One aspartate, on a helix of this target, faced three basic side chains at once: a lysine, an arginine and a second arginine, all from the binder. The target was a plasmid stabilization system protein from Saprospirales, possibly one domain of it, and the binder was a nanobody. The outcomes described here, like the structures, came out of structure prediction; nothing was measured at the bench.

Target sequence: MAGKKVEWTANALAMVSDIYDYLEDQAGDDVASDYIDTLLEYGNSLDEKSEHFSFCRHPKLQEKGYRCAQFRKTYVVIYKENALKVSILAVIHVKRSPEIFGDI
Starting nanobody sequence: QVKLEESGGGLVQAGGSLRLSCAASGRTFDLKRMGWFRQTPGKERELVAAITVEDGTTHYADSVKGRFTISRDNAKSTVYLQMNSLKPEDTAVYYCAARLIGSLEKYWGPGTQVTVSS

The two are predicted to dock like this:
């Protein structure tokens, strides 16, 4: 049986787009595009792995039932899921201030 | 989809100047970021300069800071690269690139040759 449908919210895609810009500035197009492809593959793997990751530890995210999957110790993929689908809500640097979590 | 066309390339002596233009057409209302890359044979494309459409923030490669300036004409969906104090090392094909809001797809122009002679 195929995995769940994975959908990226507009907010999540905007965050990935900003990561792309940052990496392009720091390391050039080849490095940036390869990193982004791998990040997208990681998020899309939640089609079969959505129950593998724990609920987020931050209280505001935990209350909403969101799960947190850490990508390469650098970014956290924040998502929610049910039996049918996975919604990727945000992709945030692990060192980012927790104050932004209330807006997710 | 966005179509990009570069112009303004050519042959110039070291110390000279050139101004590159990149005209965007198609879905230009949703442009997020435009930039210039360059490539010499056998090497990867490197970022030269980029500009964020929304706020005009710019970024430059270290090798061109102080010599190159990127700018944008919002009304015409055109980005410019003013290249001053050119060096033979600046010789390359220069490509315009763009990305749209909400998309990770990058659009490329066909490139324009810049040759800086000694």
């Amino acid at each position: 049986m195929a995995g769940k449908k994975v959908e990226w919210t507009a907010n999540a895609l905007a965050m990935v787009s900003d990561i792309y810009d940052y990496l392009e500035d720091q390391a050039g197009d080849d490095v940036a595009s390869d990193y982004i492809d791998t990040l997208l593959e990681y998020g899309n793997s939640l089609d079969e792995k959505s129950e593998h990751f724990s609920f987020c530890r931050h209280p505001k995210l935990q209350e909403k039932g969101y799960r947190c999957a850490q990508f390469r110790k650098t970014y956290v993929v924040i998502y929610k899921e049910n039996a049918l689908k996975v919604s990727i809500l945000a992709v945030i640097h692990v060192k980012r201030s927790p104050e932004i979590f209330g807006d997710i | 989809q966005v179509k990009l066309e570069e112009s303004g390339g050519g042959l110039v002596q070291a110390g000279g100047s050139l101004r590159l233009s990149c005209a965007a057409s198609g879905r230009t209302f949703d442009l997020k970021r435009m930039g210039w890359f360059r490539q010499t044979p056998g090497k990867e494309r490197e970022l030269v300069a980029a500009i964020t459409v929304e706020d005009g923030t710019t970024h430059y490669a270290d090798s061109v800071k102080g010599r190159f300036t990127i700018s944008r004409d919002n009304a015409k969906s055109t980005v410019y690269l003013q290249m001053n104090s050119l060096k033979p090392e600046d010789t390359a094909v220069y490509y315009c690139a763009a990305r749209l809001i909400g998309s990770l797809e990058k659009y490329w122009g066909p490139g324009t040759q810049v040759t800086v002679s000694s």

Numbering ran straight along each chain. The aspartate was the target's D21, and its partners were the binder's K32 and R33 in CDR1 and R99 in CDR3. Around it lay more acid: D18, E24, D25, D29 and D30. The binder's K106, in CDR3, formed salt bridges with E24 and D29, while its H59, in CDR2, hydrogen-bonded to the backbone of D25. Next to this charged strip the target turned greasier, with A10, L13, A14, V16, I36 and L40, and there the binder's L104 packed. This starting nanobody was the first incumbent.

The first candidate carried R33D/K106Y, and it scored far below the incumbent, which stayed. R33 had made salt bridges with D21, E24 and D25; K106 had bridged E24 and D29 and hydrogen-bonded to Y20. With both replaced, the model found no dependable placement for the binder. The likely reason was charge: an aspartate at 33 would face acids, and tyrosine brings no positive charge to 106.

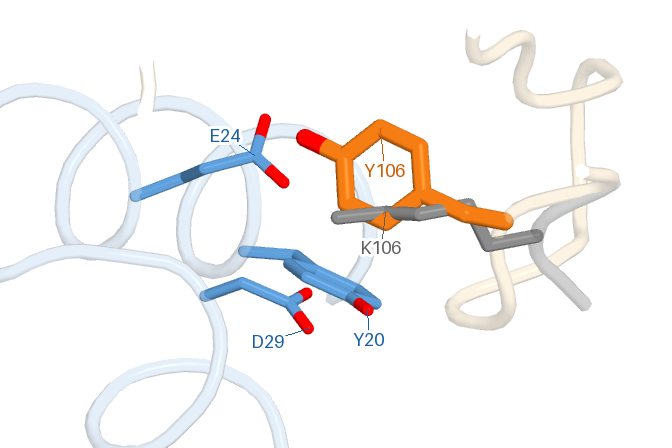
K106Y laid onto the earlier design's pose, with the old side chain in gray, the new one in orange and the target's Y20, E24 and D29 in blue. Throughout, dashed lines are the polar contacts of just the one model drawn; the text follows the consensus of the predictions, so the two can differ.

Next came S103G/L104R, predicted to be deleterious, though not among the most severe losses one could imagine. The incumbent stayed. Position 103 merely grazed S17 before and after. L104 had packed on V16, S17 and L40; R104 reached D37 instead, forming a salt bridge, and kept only L40 of the old contacts. Elsewhere, K32 lost its hydrogen bond to S17, F37 its packing on E24, and H59 its bond to the D25 backbone. One new salt bridge probably did not repay all that.

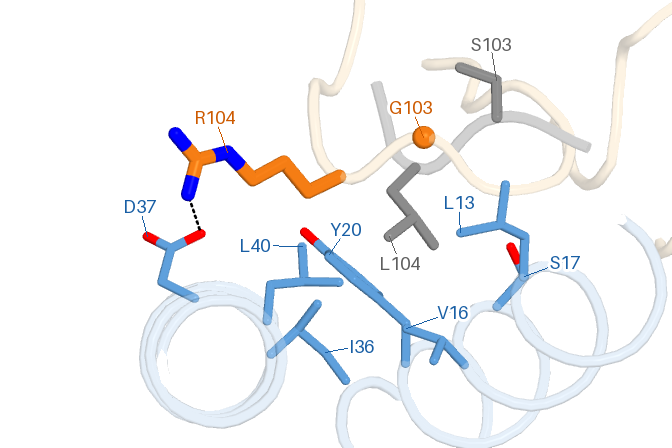
L104R and S103G, with the target's L13, V16, S17, Y20, I36, D37 and L40.

L104F/K106M followed, and the modelled interaction got much weaker, so the incumbent was kept. The old L104 had covered V16, S17 and L40, and the old K106 had held E24, D29 and Y20. No trustworthy pose came back for the new pair. Methionine is uncharged, so it could not have answered E24 and D29; what phenylalanine did at 104 could not be separated from that.

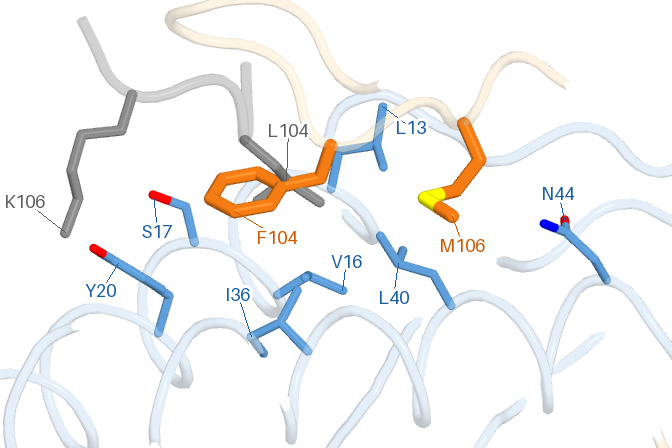
L104F and K106M, with the target's L13, V16, S17, Y20, I36, L40 and N44.

The candidate with H59D/L104V was computed to be strongly unfavorable, and the incumbent held its place. H59 had packed on D25 and hydrogen-bonded to its backbone, while L104 sat on V16, S17 and L40. The binder could not be placed with confidence after the change. An aspartate at 59 would bring like charge toward D25, a plausible cause; valine was the milder replacement, but its share was not isolated.

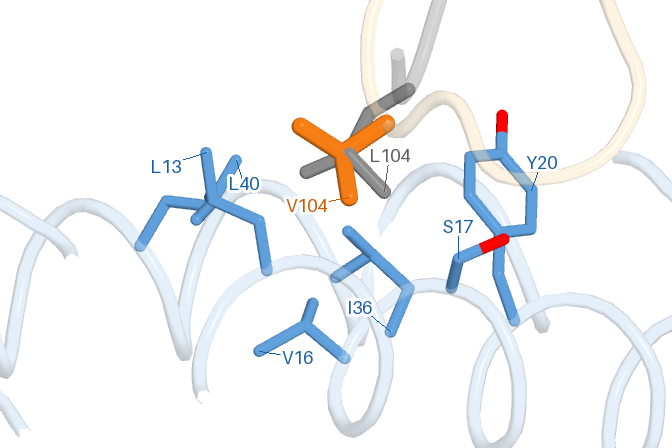
L104V, with the target's L13, V16, S17, Y20, I36 and L40.

K32E/R99Y was predicted to destabilize the complex badly, leaving the incumbent unchanged. K32 had paired with D18 and D21 and hydrogen-bonded to S17. R99 had also bridged D21, packed on Y20, and bonded to S17 through both its side chain and its backbone. None of this could be traced in the new model, which was too uncertain to read. Two positive charges had gone, and a negative one had arrived opposite acids, which probably explains the drop.

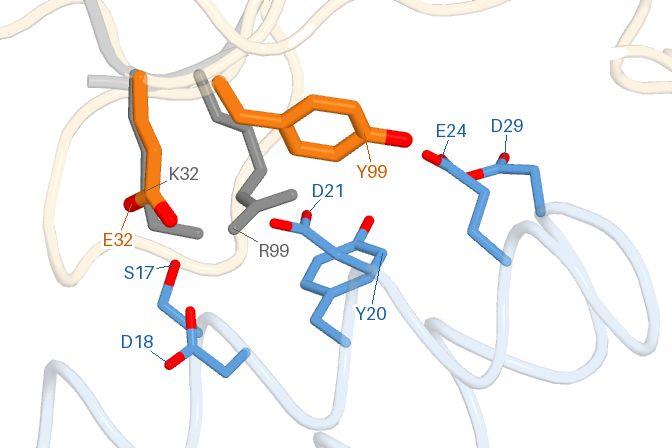
R99Y and K32E laid onto the earlier design's pose, with the target's S17, D18, Y20, D21, E24 and D29.

With R33S/R99L, the score again fell far below the incumbent's, and nothing was carried forward. Both arginines had gripped D21, with R33 also reaching E24 and D25, and R99 also holding S17 and Y20. The prediction gave no reliable interface in return. Serine and leucine are both uncharged, so the acidic strip presumably lost much of its attraction.

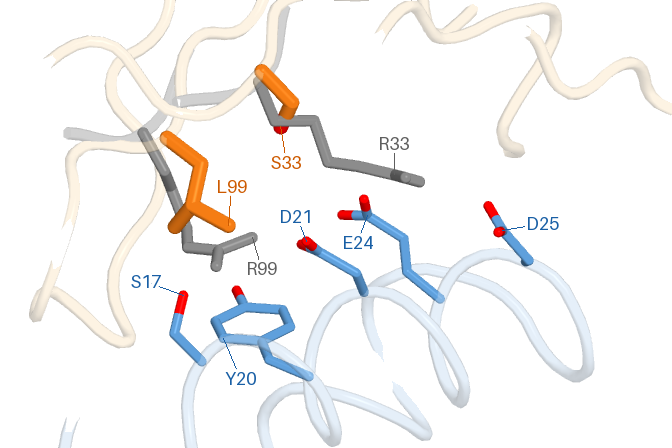
R99L and R33S laid onto the earlier design's pose, with the target's S17, Y20, D21, E24 and D25.

L100M/G102Y was predicted to be beneficial, and it became the new incumbent. L100 had made no lasting contact, and M100 only brushed S17. G102 had grazed L13, whereas Y102 packed on A10 and L13. There were costs: K32 lost its hydrogen bond to S17, H59 its bond to the D25 backbone, and K106 its packing on Y20. A tyrosine offers a broad aromatic face to small nonpolar residues, and glycine has no side chain to offer, so Y102 was the likelier source of the gain, though the pair was never split.

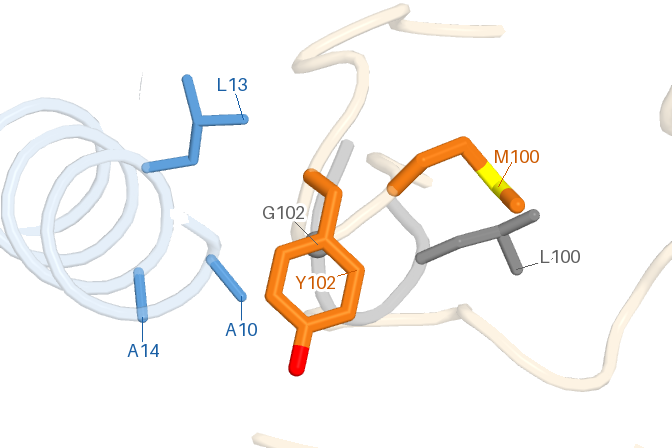
G102Y and L100M, with the target's A10, L13 and A14.

On that new background, I101M/L104Q scored above the incumbent and took its place. I101 had packed on A14; M101 made only light contact with L13, A14 and S17. L104 had packed on V16, S17 and L40. Q104 kept V16 and S17, exchanged L40 for I36, and added a hydrogen bond to the backbone of L13. Leucine's side chain cannot form such a bond, which may account for the improvement, with M101's part unresolved.

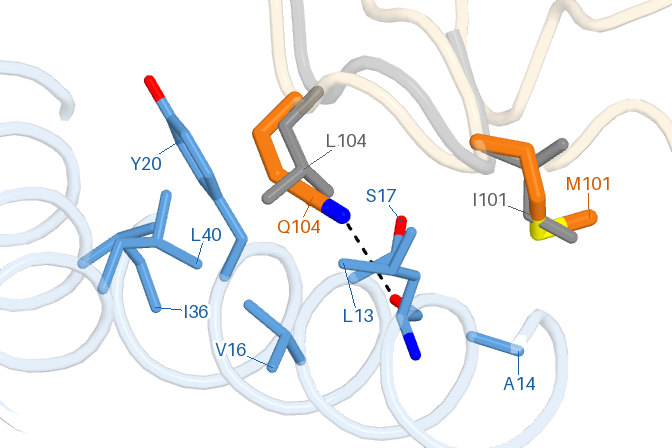
L104Q and I101M, with the target's L13, A14, V16, S17, Y20, I36 and L40.

The candidate K32T/Y102F was computed to be far less favorable, and the incumbent remained. K32 had packed on S17 and bridged D18 and D21, while Y102 had packed on A10 and L13. No firm pose emerged. Threonine carries no charge to meet the two aspartates, which probably mattered. Phenylalanine keeps the aromatic ring, and the contacts did not show whether it did harm.

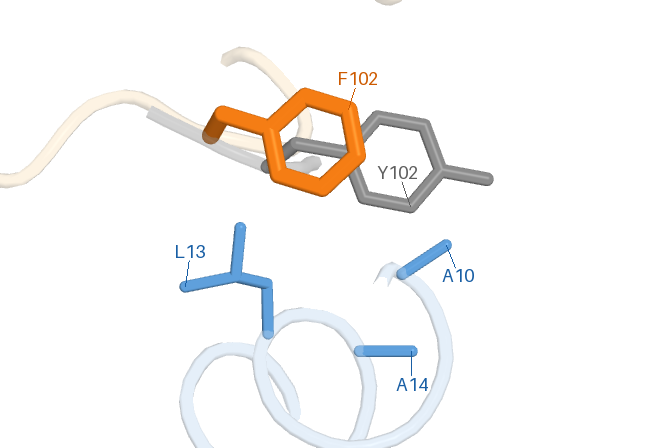
Y102F laid onto the earlier design's pose, with the target's A10, L13 and A14.

R33G/R99K was predicted to be highly deleterious, and it was set aside. R33 had bridged D21, E24 and D25; R99 had bridged D21, hydrogen-bonded to S17 and packed on Y20. The modelled binder no longer settled anywhere convincingly. Lysine preserves the positive charge at 99, but glycine removes it at 33, so the loss at 33 was the simpler explanation, not a proven one.

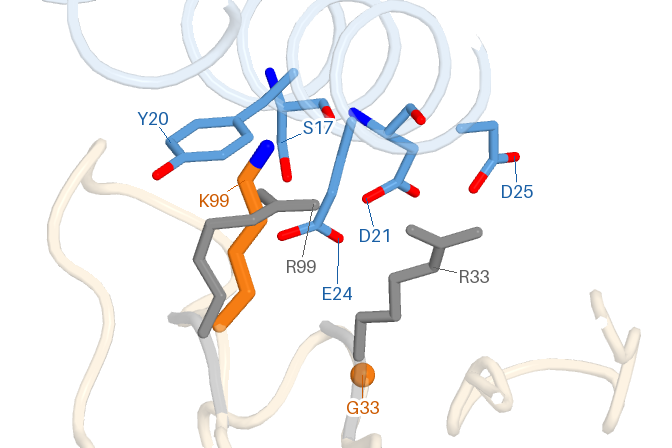
R99K and R33G laid onto the earlier design's pose, with the target's S17, Y20, D21, E24 and D25.

In Y102R/K106Y, the modelled interaction got much weaker, and the incumbent survived. Y102 had covered A10 and L13, and K106 had bridged E24 and D29 while packing on D29. The new complex could not be modelled with confidence. These replacements put charge beside a nonpolar patch and took it away from an acidic one, a poor match on both counts.

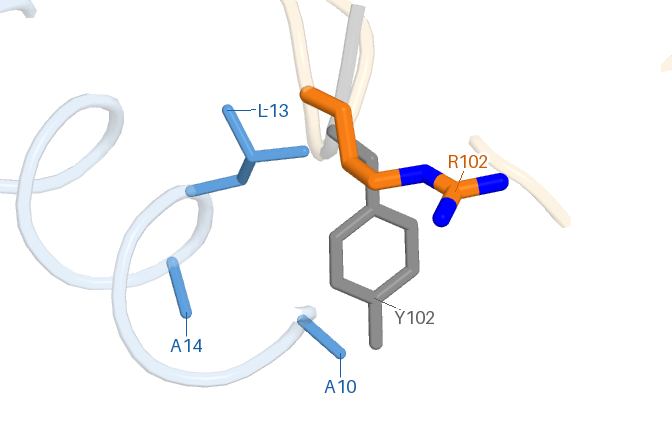
Y102R laid onto the earlier design's pose, with the target's A10, L13 and A14.

Y102G/Q104L returned two positions to their starting residues while M100 and M101 stayed, and it scored far below the incumbent. This time the contacts could be read. G102 only skimmed L13, losing A10. L104 packed on V16, S17 and L40, without the hydrogen bond to the L13 backbone. K106 regained Y20, but F37, K106 and W108 all lost their packing on D29. Lost aromatic surface and a lost polar contact probably both counted; together, Y102 and Q104 mattered, in proportions left unknown.

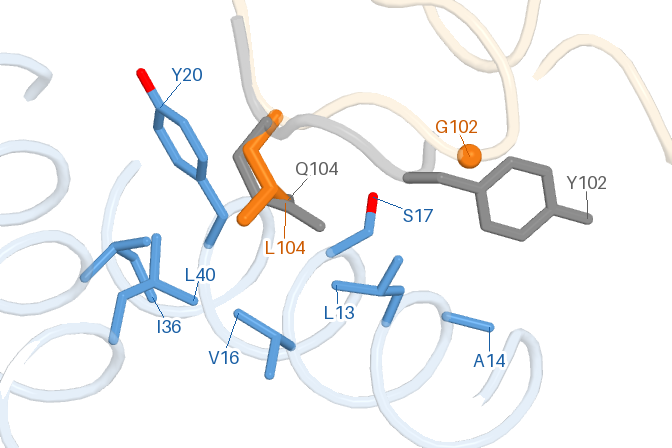
Q104L and Y102G, with the target's L13, A14, V16, S17, Y20, I36 and L40.

K32R/R33N was predicted to destabilize the complex severely, so the incumbent stood. K32 had paired with D18 and D21, and R33 with D21, E24 and D25. The model offered no dependable view of the replacements. Arginine keeps the charge at 32, but asparagine is neutral, so the missing charge at 33 was the more natural suspect.

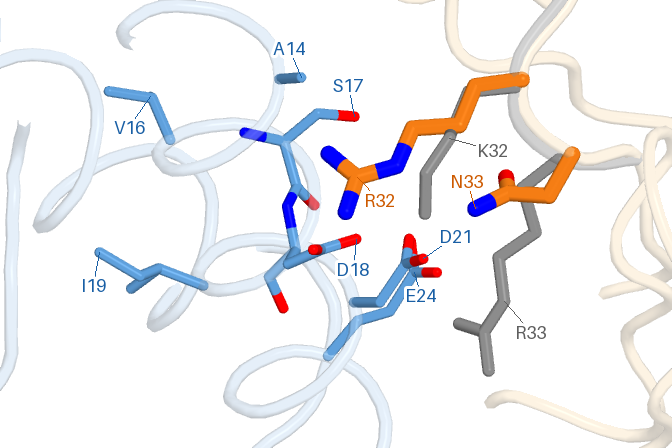
R33N and K32R laid onto the earlier design's pose, with the target's A14, V16, S17, D18, I19, D21 and E24.

Then K32L/R33D, which was computed to be very unfavorable and was not kept. The same two CDR1 residues had supplied salt bridges to D18, D21, E24 and D25. Their replacements gave no stable picture of binding. One positive charge had vanished and another had been reversed, a clear mismatch with so acidic a surface.

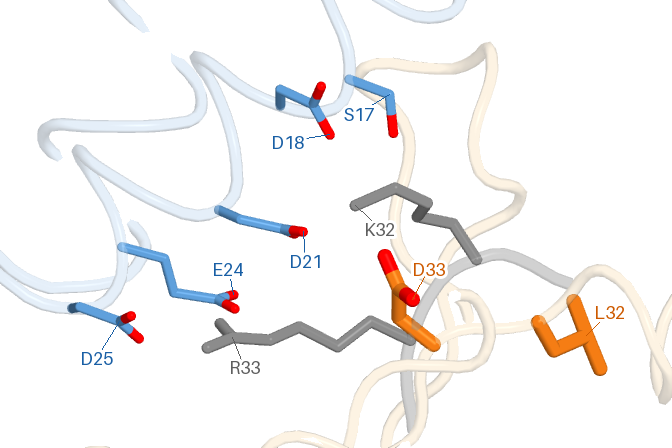
R33D and K32L laid onto the earlier design's pose, with the target's S17, D18, D21, E24 and D25.

H59R/R99Q also scored far below the incumbent, which was retained. H59 had packed on D25, and R99 had held D21, S17 and Y20. The predicted pose was again too uncertain to interpret. Glutamine is neutral and could not replace the salt bridge to D21. Arginine at 59 should suit D25 on charge alone, so its effect stayed open.

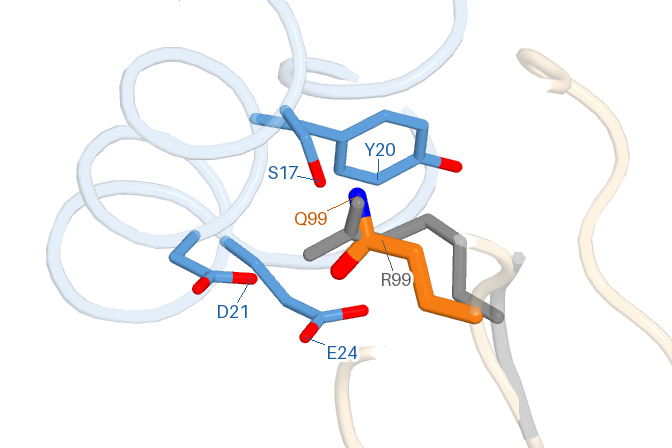
R99Q laid onto the earlier design's pose, with the target's S17, Y20, D21 and E24.

K32H/Y102W was predicted to be strongly deleterious, and the incumbent was unchanged. K32 had bridged D18 and D21; Y102 had packed on A10 and L13. No credible arrangement replaced them. Histidine is usually only partly charged, so it would be a weaker partner for two aspartates. Tryptophan is aromatic but bulkier, and its share could not be told.

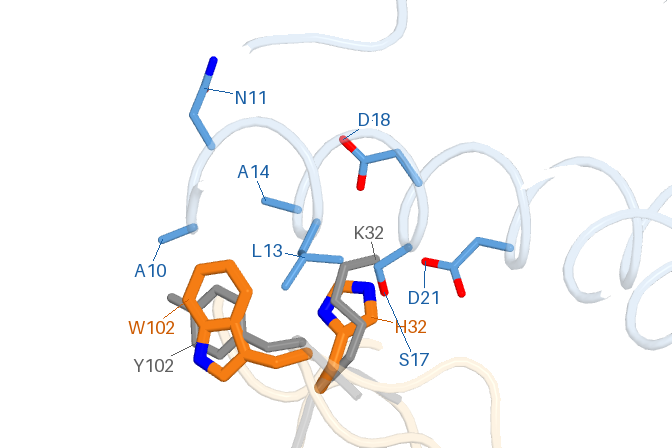
Y102W and K32H laid onto the earlier design's pose, with the target's A10, N11, L13, A14, S17, D18 and D21.

The overall best was therefore the incumbent carrying L100M/I101M/G102Y/L104Q, which scored far above the starting nanobody.

Final nanobody sequence: QVKLEESGGGLVQAGGSLRLSCAASGRTFDLKRMGWFRQTPGKERELVAAITVEDGTTHYADSVKGRFTISRDNAKSTVYLQMNSLKPEDTAVYYCAARMMYSQEKYWGPGTQVTVSS

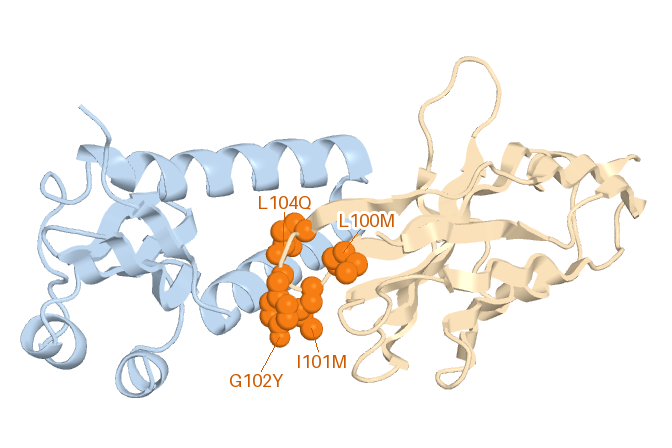
The whole final complex, with the target in pale blue, the binder in pale orange and the side chains that differ from the start as orange spheres.

What did this target want from a binder? Above all, the predictions favored positive charge against its acidic helix face. R33 answered D21, E24 and D25, and every replacement there, all of them uncharged or negative, came in a heavily losing pair. K106 answered E24 and D29, and neither tyrosine nor methionine stood in for it. K32, facing D18 and D21, and R99, facing D21, S17 and Y20, were also best left alone, although K32R and R99K were tried only alongside the loss of R33, so a swap between lysine and arginine was never tested fairly.

Beside the acids, the predictions favored tyrosine at 102 to cover A10 and L13, and glutamine at 104 to pack on V16, S17 and I36 while hydrogen-bonding to the L13 backbone. Arginine fared badly in pairs at both positions. Other aromatics at 102, and leucine, valine or phenylalanine at 104, also appeared only in losing pairs, so their separate effects remain uncertain. H59 was best kept near D25, with the same caution. The methionines at 100 and 101 touched the target lightly, and their value was never isolated. The thing to avoid most was a neutral or acidic side chain where the binder meets the target's acids.